# Minibinder mutations against a Priestia DUF1878 domain-containing protein

The target was a DUF1878 domain-containing protein from Priestia.

Target sequence: MDEQLLKRLDLIEYRQELLFRNDNFSRFIFQNNITRQQEEEIKELLESLAERLENNVLISKNSYETKFYEICPQSKYLYHDAENIIKSLCEDGQYIEVFIALYGGDSLKHKDYIDKLIKNNAVI

Starting binder: MSEEARRLKRLLLATYHRISSVAQEQGDTPGGQRAIAELQGEAAKIRSNLARQKAEDAREERRRR

In silico complex, binder last:
Amino acid sequence: MDEQLLKRLDLIEYRQELLFRNDNFSRFIFQNNITRQQEEEIKELLESLAERLENNVLISKNSYETKFYEICPQSKYLYHDAENIIKSLCEDGQYIEVFIALYGGDSLKHKDYIDKLIKNNAVI
Amino acid sequence: MSEEARRLKRLLLATYHRISSVAQEQGDTPGGQRAIAELQGEAAKIRSNLARQKAEDAREERRRR
């Protein structure tokens, strides 16, 4: 009956699900205290960016990061969380095209990582 | 996924990388914007070829059963 107790049980259950999934994205979610609702919204944002790419629409790092930090305000002063969450998905073969389209222009920062992503995607 | 589908996927990713690079370095110039439009056209062609190749791969997989 206690609404706060039910919310805490849901949070614990979600964090157990993240530990069971044990992929790079789930570990990032767990380590950064991202909620189930925030995960859903982040996934929807990334899927919308992938759809824009399929429709030949340019996507913007600044627009993405603005929307990401609206979803996850706890991350806004931390180590490039918007960039790192996509990287965690790229490690599992997801949203590689979105990461490259958003961050590929800074060749000094991401060149080696992007070259690796393009080469390794032939396997996955 | 077939070898051709993988090749097309790599070309697509490389094209997105080139678009992002041109946008960063030359996005404010008419020449840069023209280059981006040309690269977007190439990306659209690659996406079309990849979709067709994936459909062919799916048909071939069904026939092998």

All structures and binding outcomes here are computed predictions, not measurements.

## A44S

With A44S, the binder's predicted hold on the target tightened. A44, on the binder's second helix, had only grazed the target's loop residue N56, whereas S44 formed a hydrogen bond to it. Serine adds a hydroxyl with little extra bulk, which probably suited the nearby amide. This variant became the best design so far.

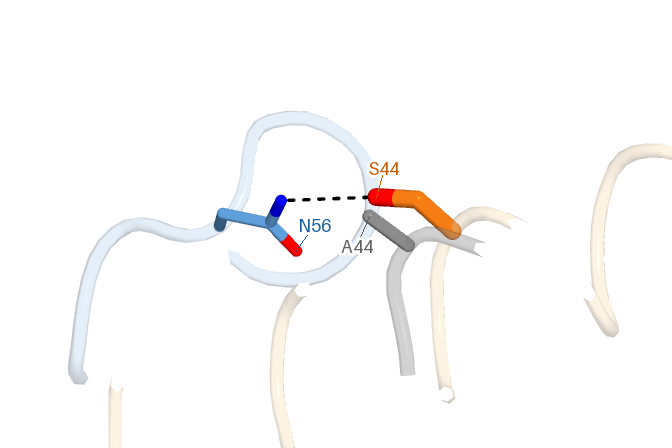
A44S beside the target's N56, with the old side chain in gray, the new one in orange and the target in blue. In every panel, a dashed line is a polar contact in that particular model; the discussion ignores those that don't recur across predictions.

## Y16N/S20M

Predicted binding after Y16N/S20M was far weaker. On the binder's first helix, Y16 had rested against the target's L53 and E97. S20 had lain against target residues A101 and G104, hydrogen bonding to the backbone of A101 and G105. The variant had no reliable bound pose and was dropped. Losing the aromatic ring, crowding the target's backbone with methionine, or both could have been responsible.

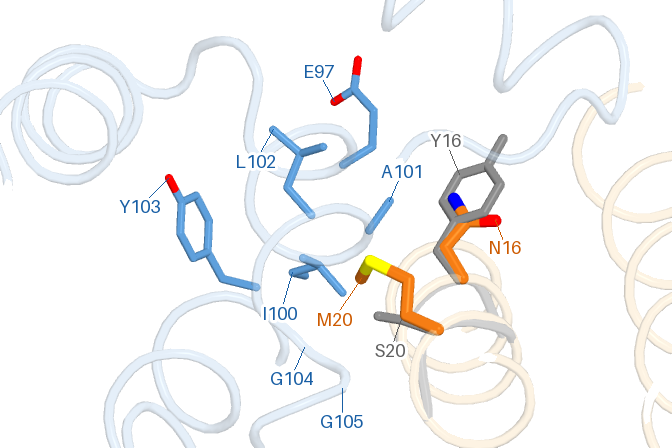
Y16N/S20M laid onto the earlier design's pose, with target residues E97 and I100 through G105.

## R10W

R10W appeared to hurt predicted binding. R10, on the first helix, had leaned on the target's I118, and W10 reached both I118 and A122. The added contact did not explain the loss, although a rigid ring may have fitted this spot less well than a flexible, charged chain. R10 was kept.

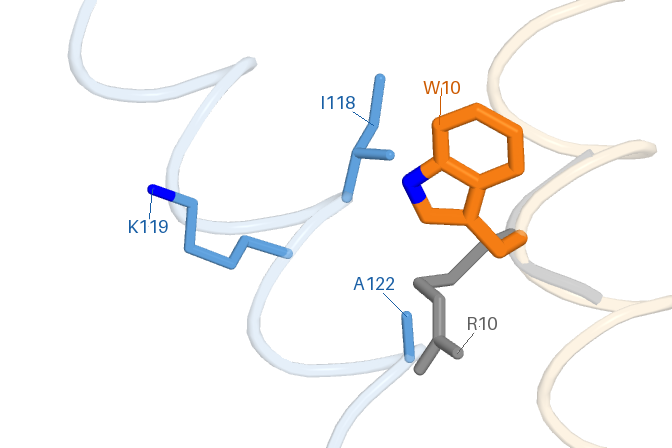
R10W with the target's I118, K119 and A122.

## H17W/S20A

With the binder carrying H17W/S20A, its expected affinity rose. H17, on the first helix, had touched the target's I100, G104 and I114 and hydrogen bonded to the G104 backbone. W17 retained all of this and also reached K111, D115 and I118. Like histidine, tryptophan has a ring NH to donate, but it offers more surface to the surrounding isoleucines.

A20 stayed against the target's A101 and G104 without serine's hydrogen bonds, and the binder's R47 lost its bond to the target's L53 backbone. The larger ring was a plausible source of the gain, but neither mutation was tested alone. Both joined A44S in the best design so far.

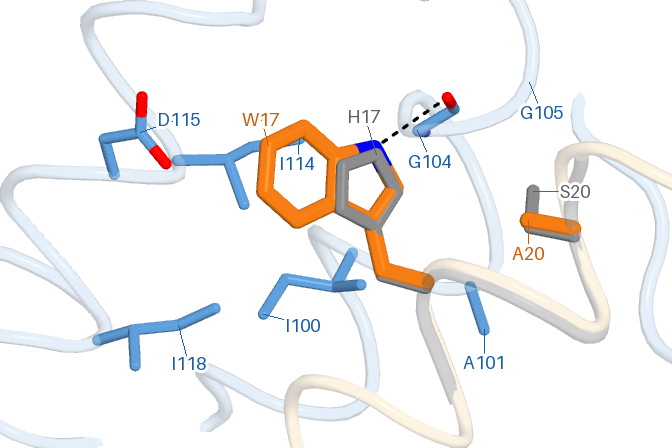
H17W/S20A with the target's I100, A101, G104, G105, I114, D115 and I118.

## Q24Y/R65Q

The Q24Y/R65Q variant's predicted grip was about the same as that of the best design so far. Q24, on the first helix, had touched the target's G105, and Y24 extended to D106 as well. Position 65, at the binder's C-terminus, made no lasting target contact with either residue. Neither mutation was kept.

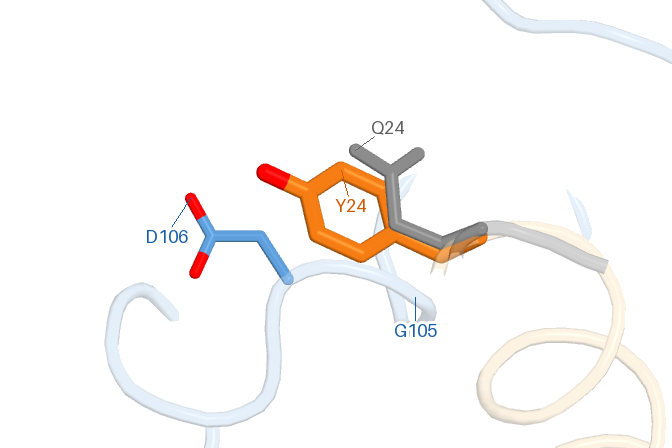
Q24Y with the target's G105 and D106.

## M1P

Once M1P was made, the modelled interaction was essentially preserved. Neither methionine nor proline at the binder's N-terminus engaged the target consistently. The binder's R47 regained its bond to the target's L53 backbone without evident benefit, and M1 stayed.

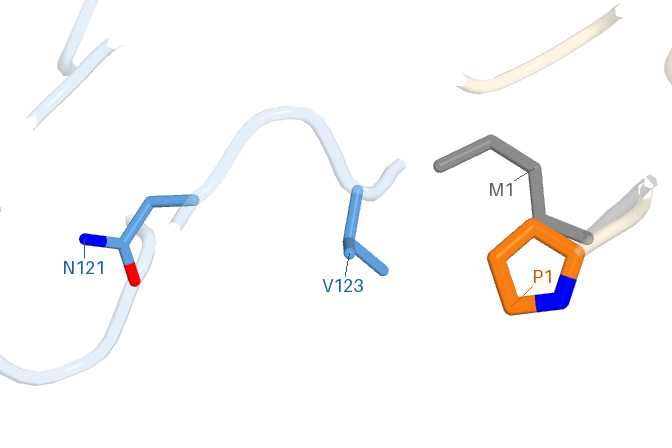
M1P with the target's N121 and V123.

## Q24Y

With Q24Y alone, the predicted hold was little changed. Tyrosine again added the target's D106 to the existing G105 contact. A glycine and an aspartate offer little hydrophobic surface, which may be why the ring brought no gain. Q24 was retained.

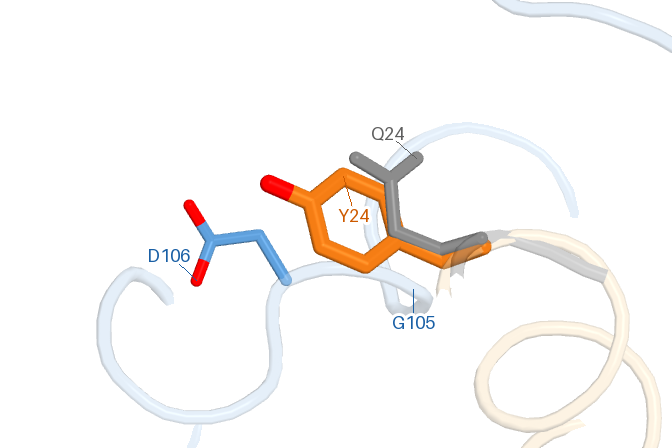
Q24Y beside target residues G105 and D106.

## E42R

Computed binding after E42R was about the same. This position on the second helix had no steady contact with the target before or after, so the reversed charge apparently had no partner to attract or repel. The mutation was set aside.

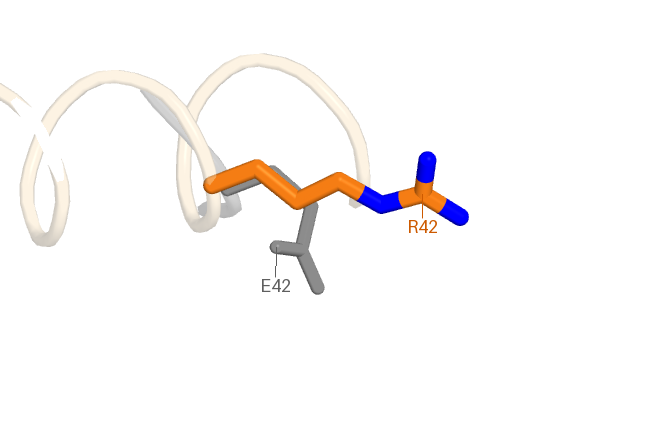
E42R, with no target residue close enough to draw.

## R47Q

R47Q appeared to weaken predicted binding. From the second helix, R47 had lain along the target's E54 and hydrogen bonded to both the E54 backbone and N56. Q47 only brushed E54. Elsewhere, the binder's K9 lost contact with the target's N121, while its M1 picked up I124. Glutamine probably lacked the reach and the multiple donors that let arginine bridge two target residues, and R47 was kept.

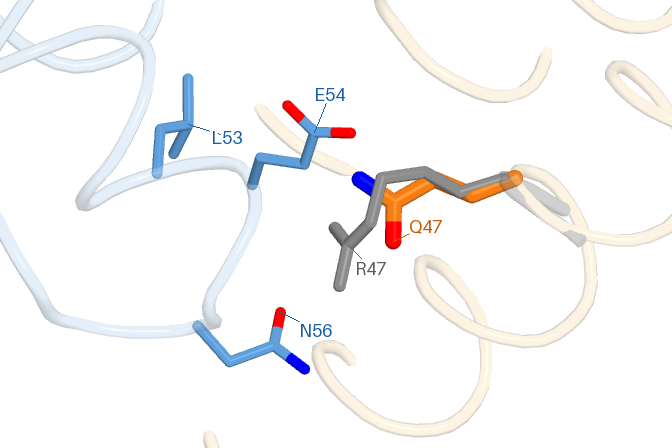
R47Q with the target's L53, E54 and N56.

## Q24Y/I46L

With the binder carrying Q24Y/I46L, its expected affinity held roughly steady. Y24 again met the target's G105 and D106, while position 46 on the second helix stayed out of the interface. The bond from the binder's R47 to the target's L53 backbone reappeared. The pair was not carried forward.

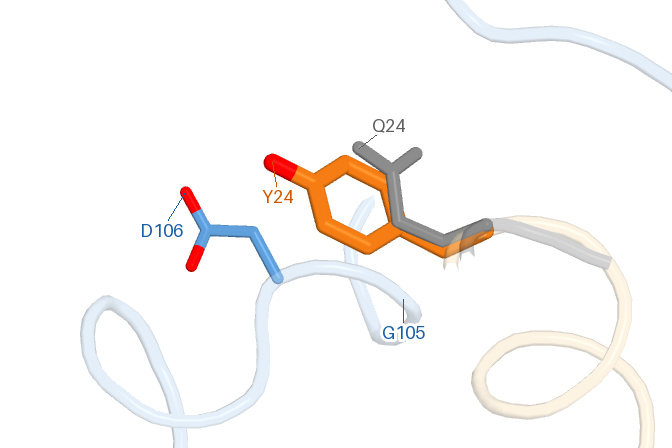
The Q24Y mutation of Q24Y/I46L, with the target's G105 and D106.

## Q24Y/A35L

The Q24Y/A35L variant's modelled grip was not appreciably tighter or looser. Y24 made the same contacts as in earlier variants, and position 35 on the second helix had no regular target partner as alanine or leucine. The binder's R6 gained a hydrogen bond to the target's A122 backbone and a contact with V123, to no clear effect. The best design so far stood.

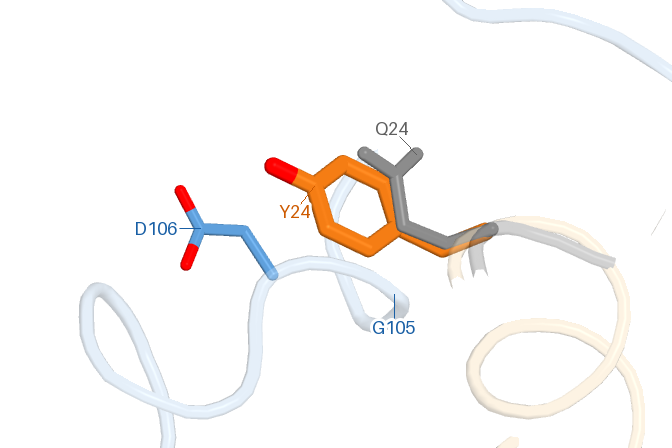
The Q24Y mutation of Q24Y/A35L, with the target's G105 and D106.

## V22T

Once V22T was made, the predicted interaction remained much as it had been. Threonine resembles valine in shape, and neither made sustained contact with the target from this spot on the first helix. V22 stayed.

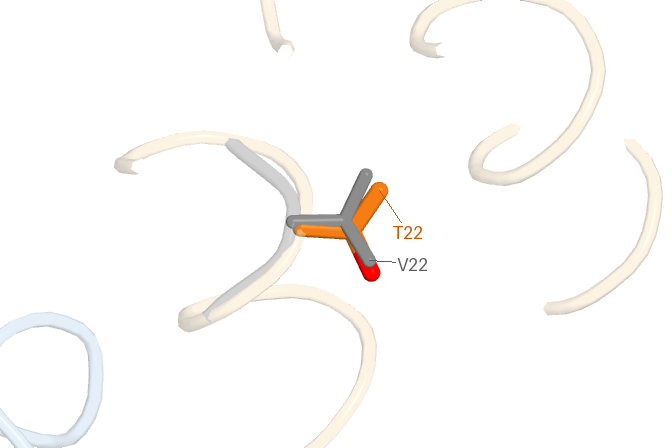
V22T, with no target residue near enough to show.

## W17Q/Q40E

With W17Q/Q40E, the predicted hold loosened sharply. Q17 still touched the target's I100 and G104 but lost K111, I114, D115, I118 and the bond to the G104 backbone. On the second helix, Q40 had rested on the target's N56 and hydrogen bonded to its backbone, whereas E40 only skimmed N56 and L58. A charged glutamate side chain cannot donate a hydrogen bond as glutamine can.

A new bond from the binder's Q24 to the target's D106 backbone did not compensate. Either mutation could have contributed to the loss, and both were discarded.

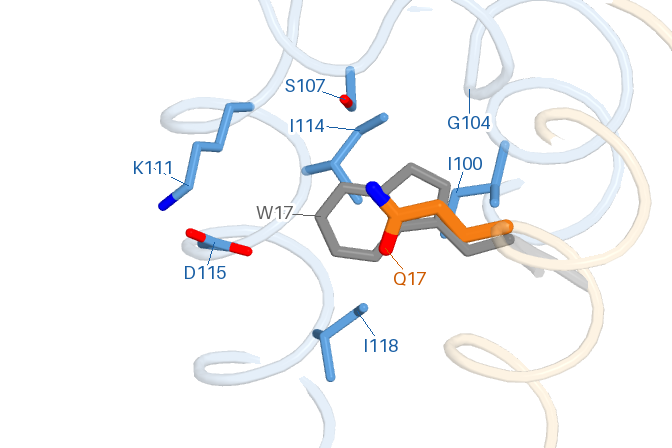
The W17Q mutation of W17Q/Q40E, with the target's I100, G104, S107, K111, I114, D115 and I118.

## W17E/A20L

Predicted binding after W17E/A20L was far weaker. No dependable pose emerged, so new contacts could not be assigned. Glutamate would have placed a charge among the target's isoleucines and near D115, where W17 had sat. Leucine may have overfilled the space that A20 occupied against the target's A101 and G104. The two effects could not be separated, and the variant was dropped.

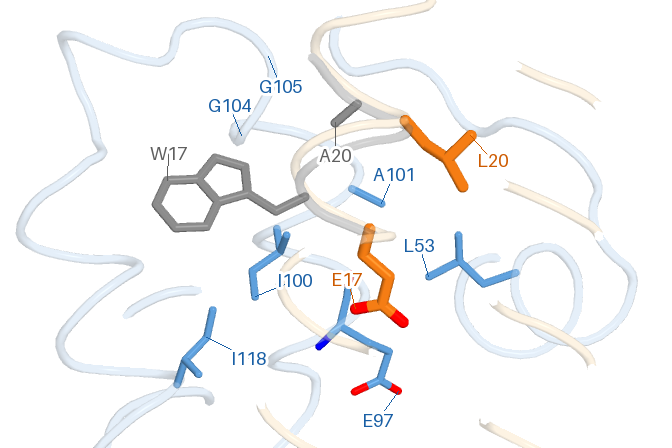
W17E/A20L laid onto the earlier design's pose, with the target's L53, E97, I100, A101, G104, G105 and I118.

## L8A/W17Q

L8A/W17Q appeared to hurt predicted binding. Position 8 on the first helix had no steady target contact either way, while Q17 again kept only the target's I100 and G104. New contacts from the binder's M1, Q24 and R47 did not make up the difference.

Losing the tryptophan ring was the likelier cause, though L8A was never tested alone. The drop was smaller than with W17Q/Q40E, suggesting that Q40E had carried a cost of its own. L8 and W17 were retained.

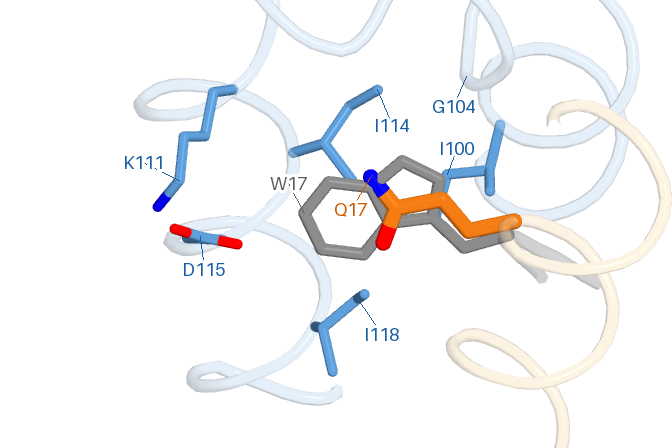
The W17Q mutation of L8A/W17Q, with the target's I100, G104, K111, I114, D115 and I118.

## Y16F/W17P

With the binder carrying Y16F/W17P, its expected affinity fell steeply. F16 kept tyrosine's contacts with the target's L53 and E97 and added I100 and A101, but P17 touched only I100 and G104. The binder's L13 lost the target's I96 and I100, and its K9 traded N121 for a salt bridge with E97. Binder residues R6 and Q40 also gained contacts.

Proline removed the large ring and may have distorted the first helix, making it the more likely cause, although Y16F was not isolated. Neither mutation was kept.

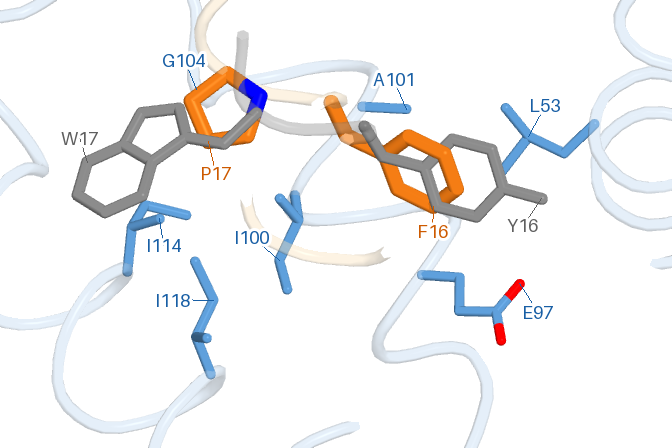
Y16F/W17P with the target's L53, E97, I100, A101, G104, I114 and I118.

## E25D

The E25D variant's predicted grip was about the same as before. Shortening this acidic side chain on the first helix left it still without a steady target partner. The bond from the binder's R47 to the target's L53 backbone returned, again without a clear effect. E25 was kept.

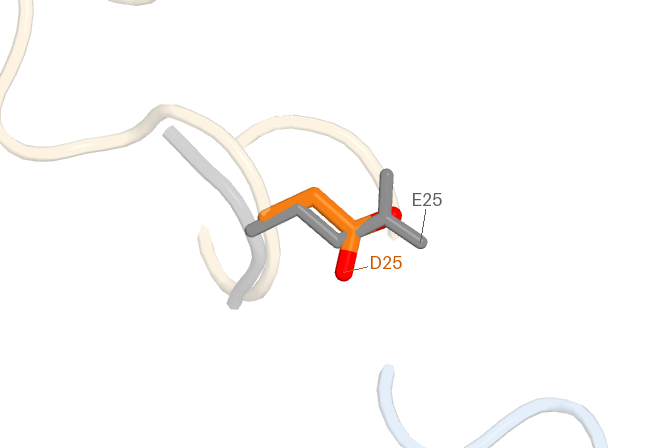
E25D, with no target residue close enough to draw.

## The final design and what this target favors

The best design overall carried H17W/S20A/A44S and was predicted to bind far better than the starting binder.

Final binder: MSEEARRLKRLLLATYWRIASVAQEQGDTPGGQRAIAELQGEASKIRSNLARQKAEDAREERRRR

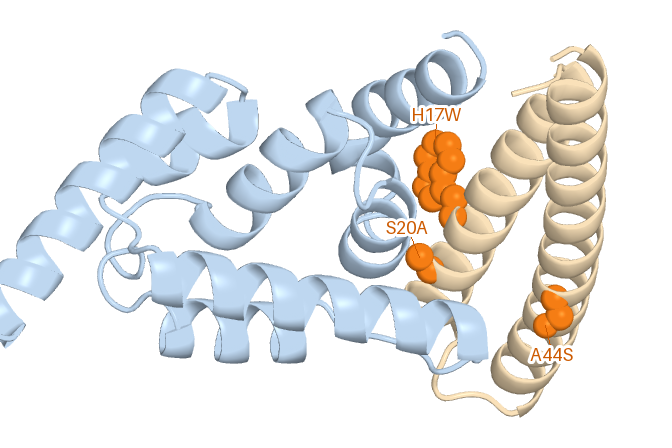
The whole final complex, with the target in pale blue, the binder in pale orange and the side chains changed by H17W/S20A/A44S as orange spheres.

On the binder's first helix, the predictions favored tryptophan at position 17, covering the target's I100, I114 and I118 while bonding to the G104 backbone. Every variant that replaced it with glutamine, glutamate or proline lost ground. Position 20 appeared to need a small residue against the target's A101 and G104, though methionine and leucine were only tried alongside other mutations. An aromatic residue at 16 rested on the target's L53 and E97. The binder's L13, never mutated, contacted the target's I96, I100 and I118.

On the second helix, the predictions favored hydrogen bond donors around the target's E54 and N56: serine at 44, arginine at 47 and probably glutamine at 40.

Extra contacts alone were not enough, since tyrosine at binder position 24 was neutral and tryptophan at 10 was unfavorable. Mutations confined to positions outside the interface made little difference. The predictions favored keeping the large ring at 17 and the donors facing the target's N56, while avoiding bulk at 20 and proline within the first helix.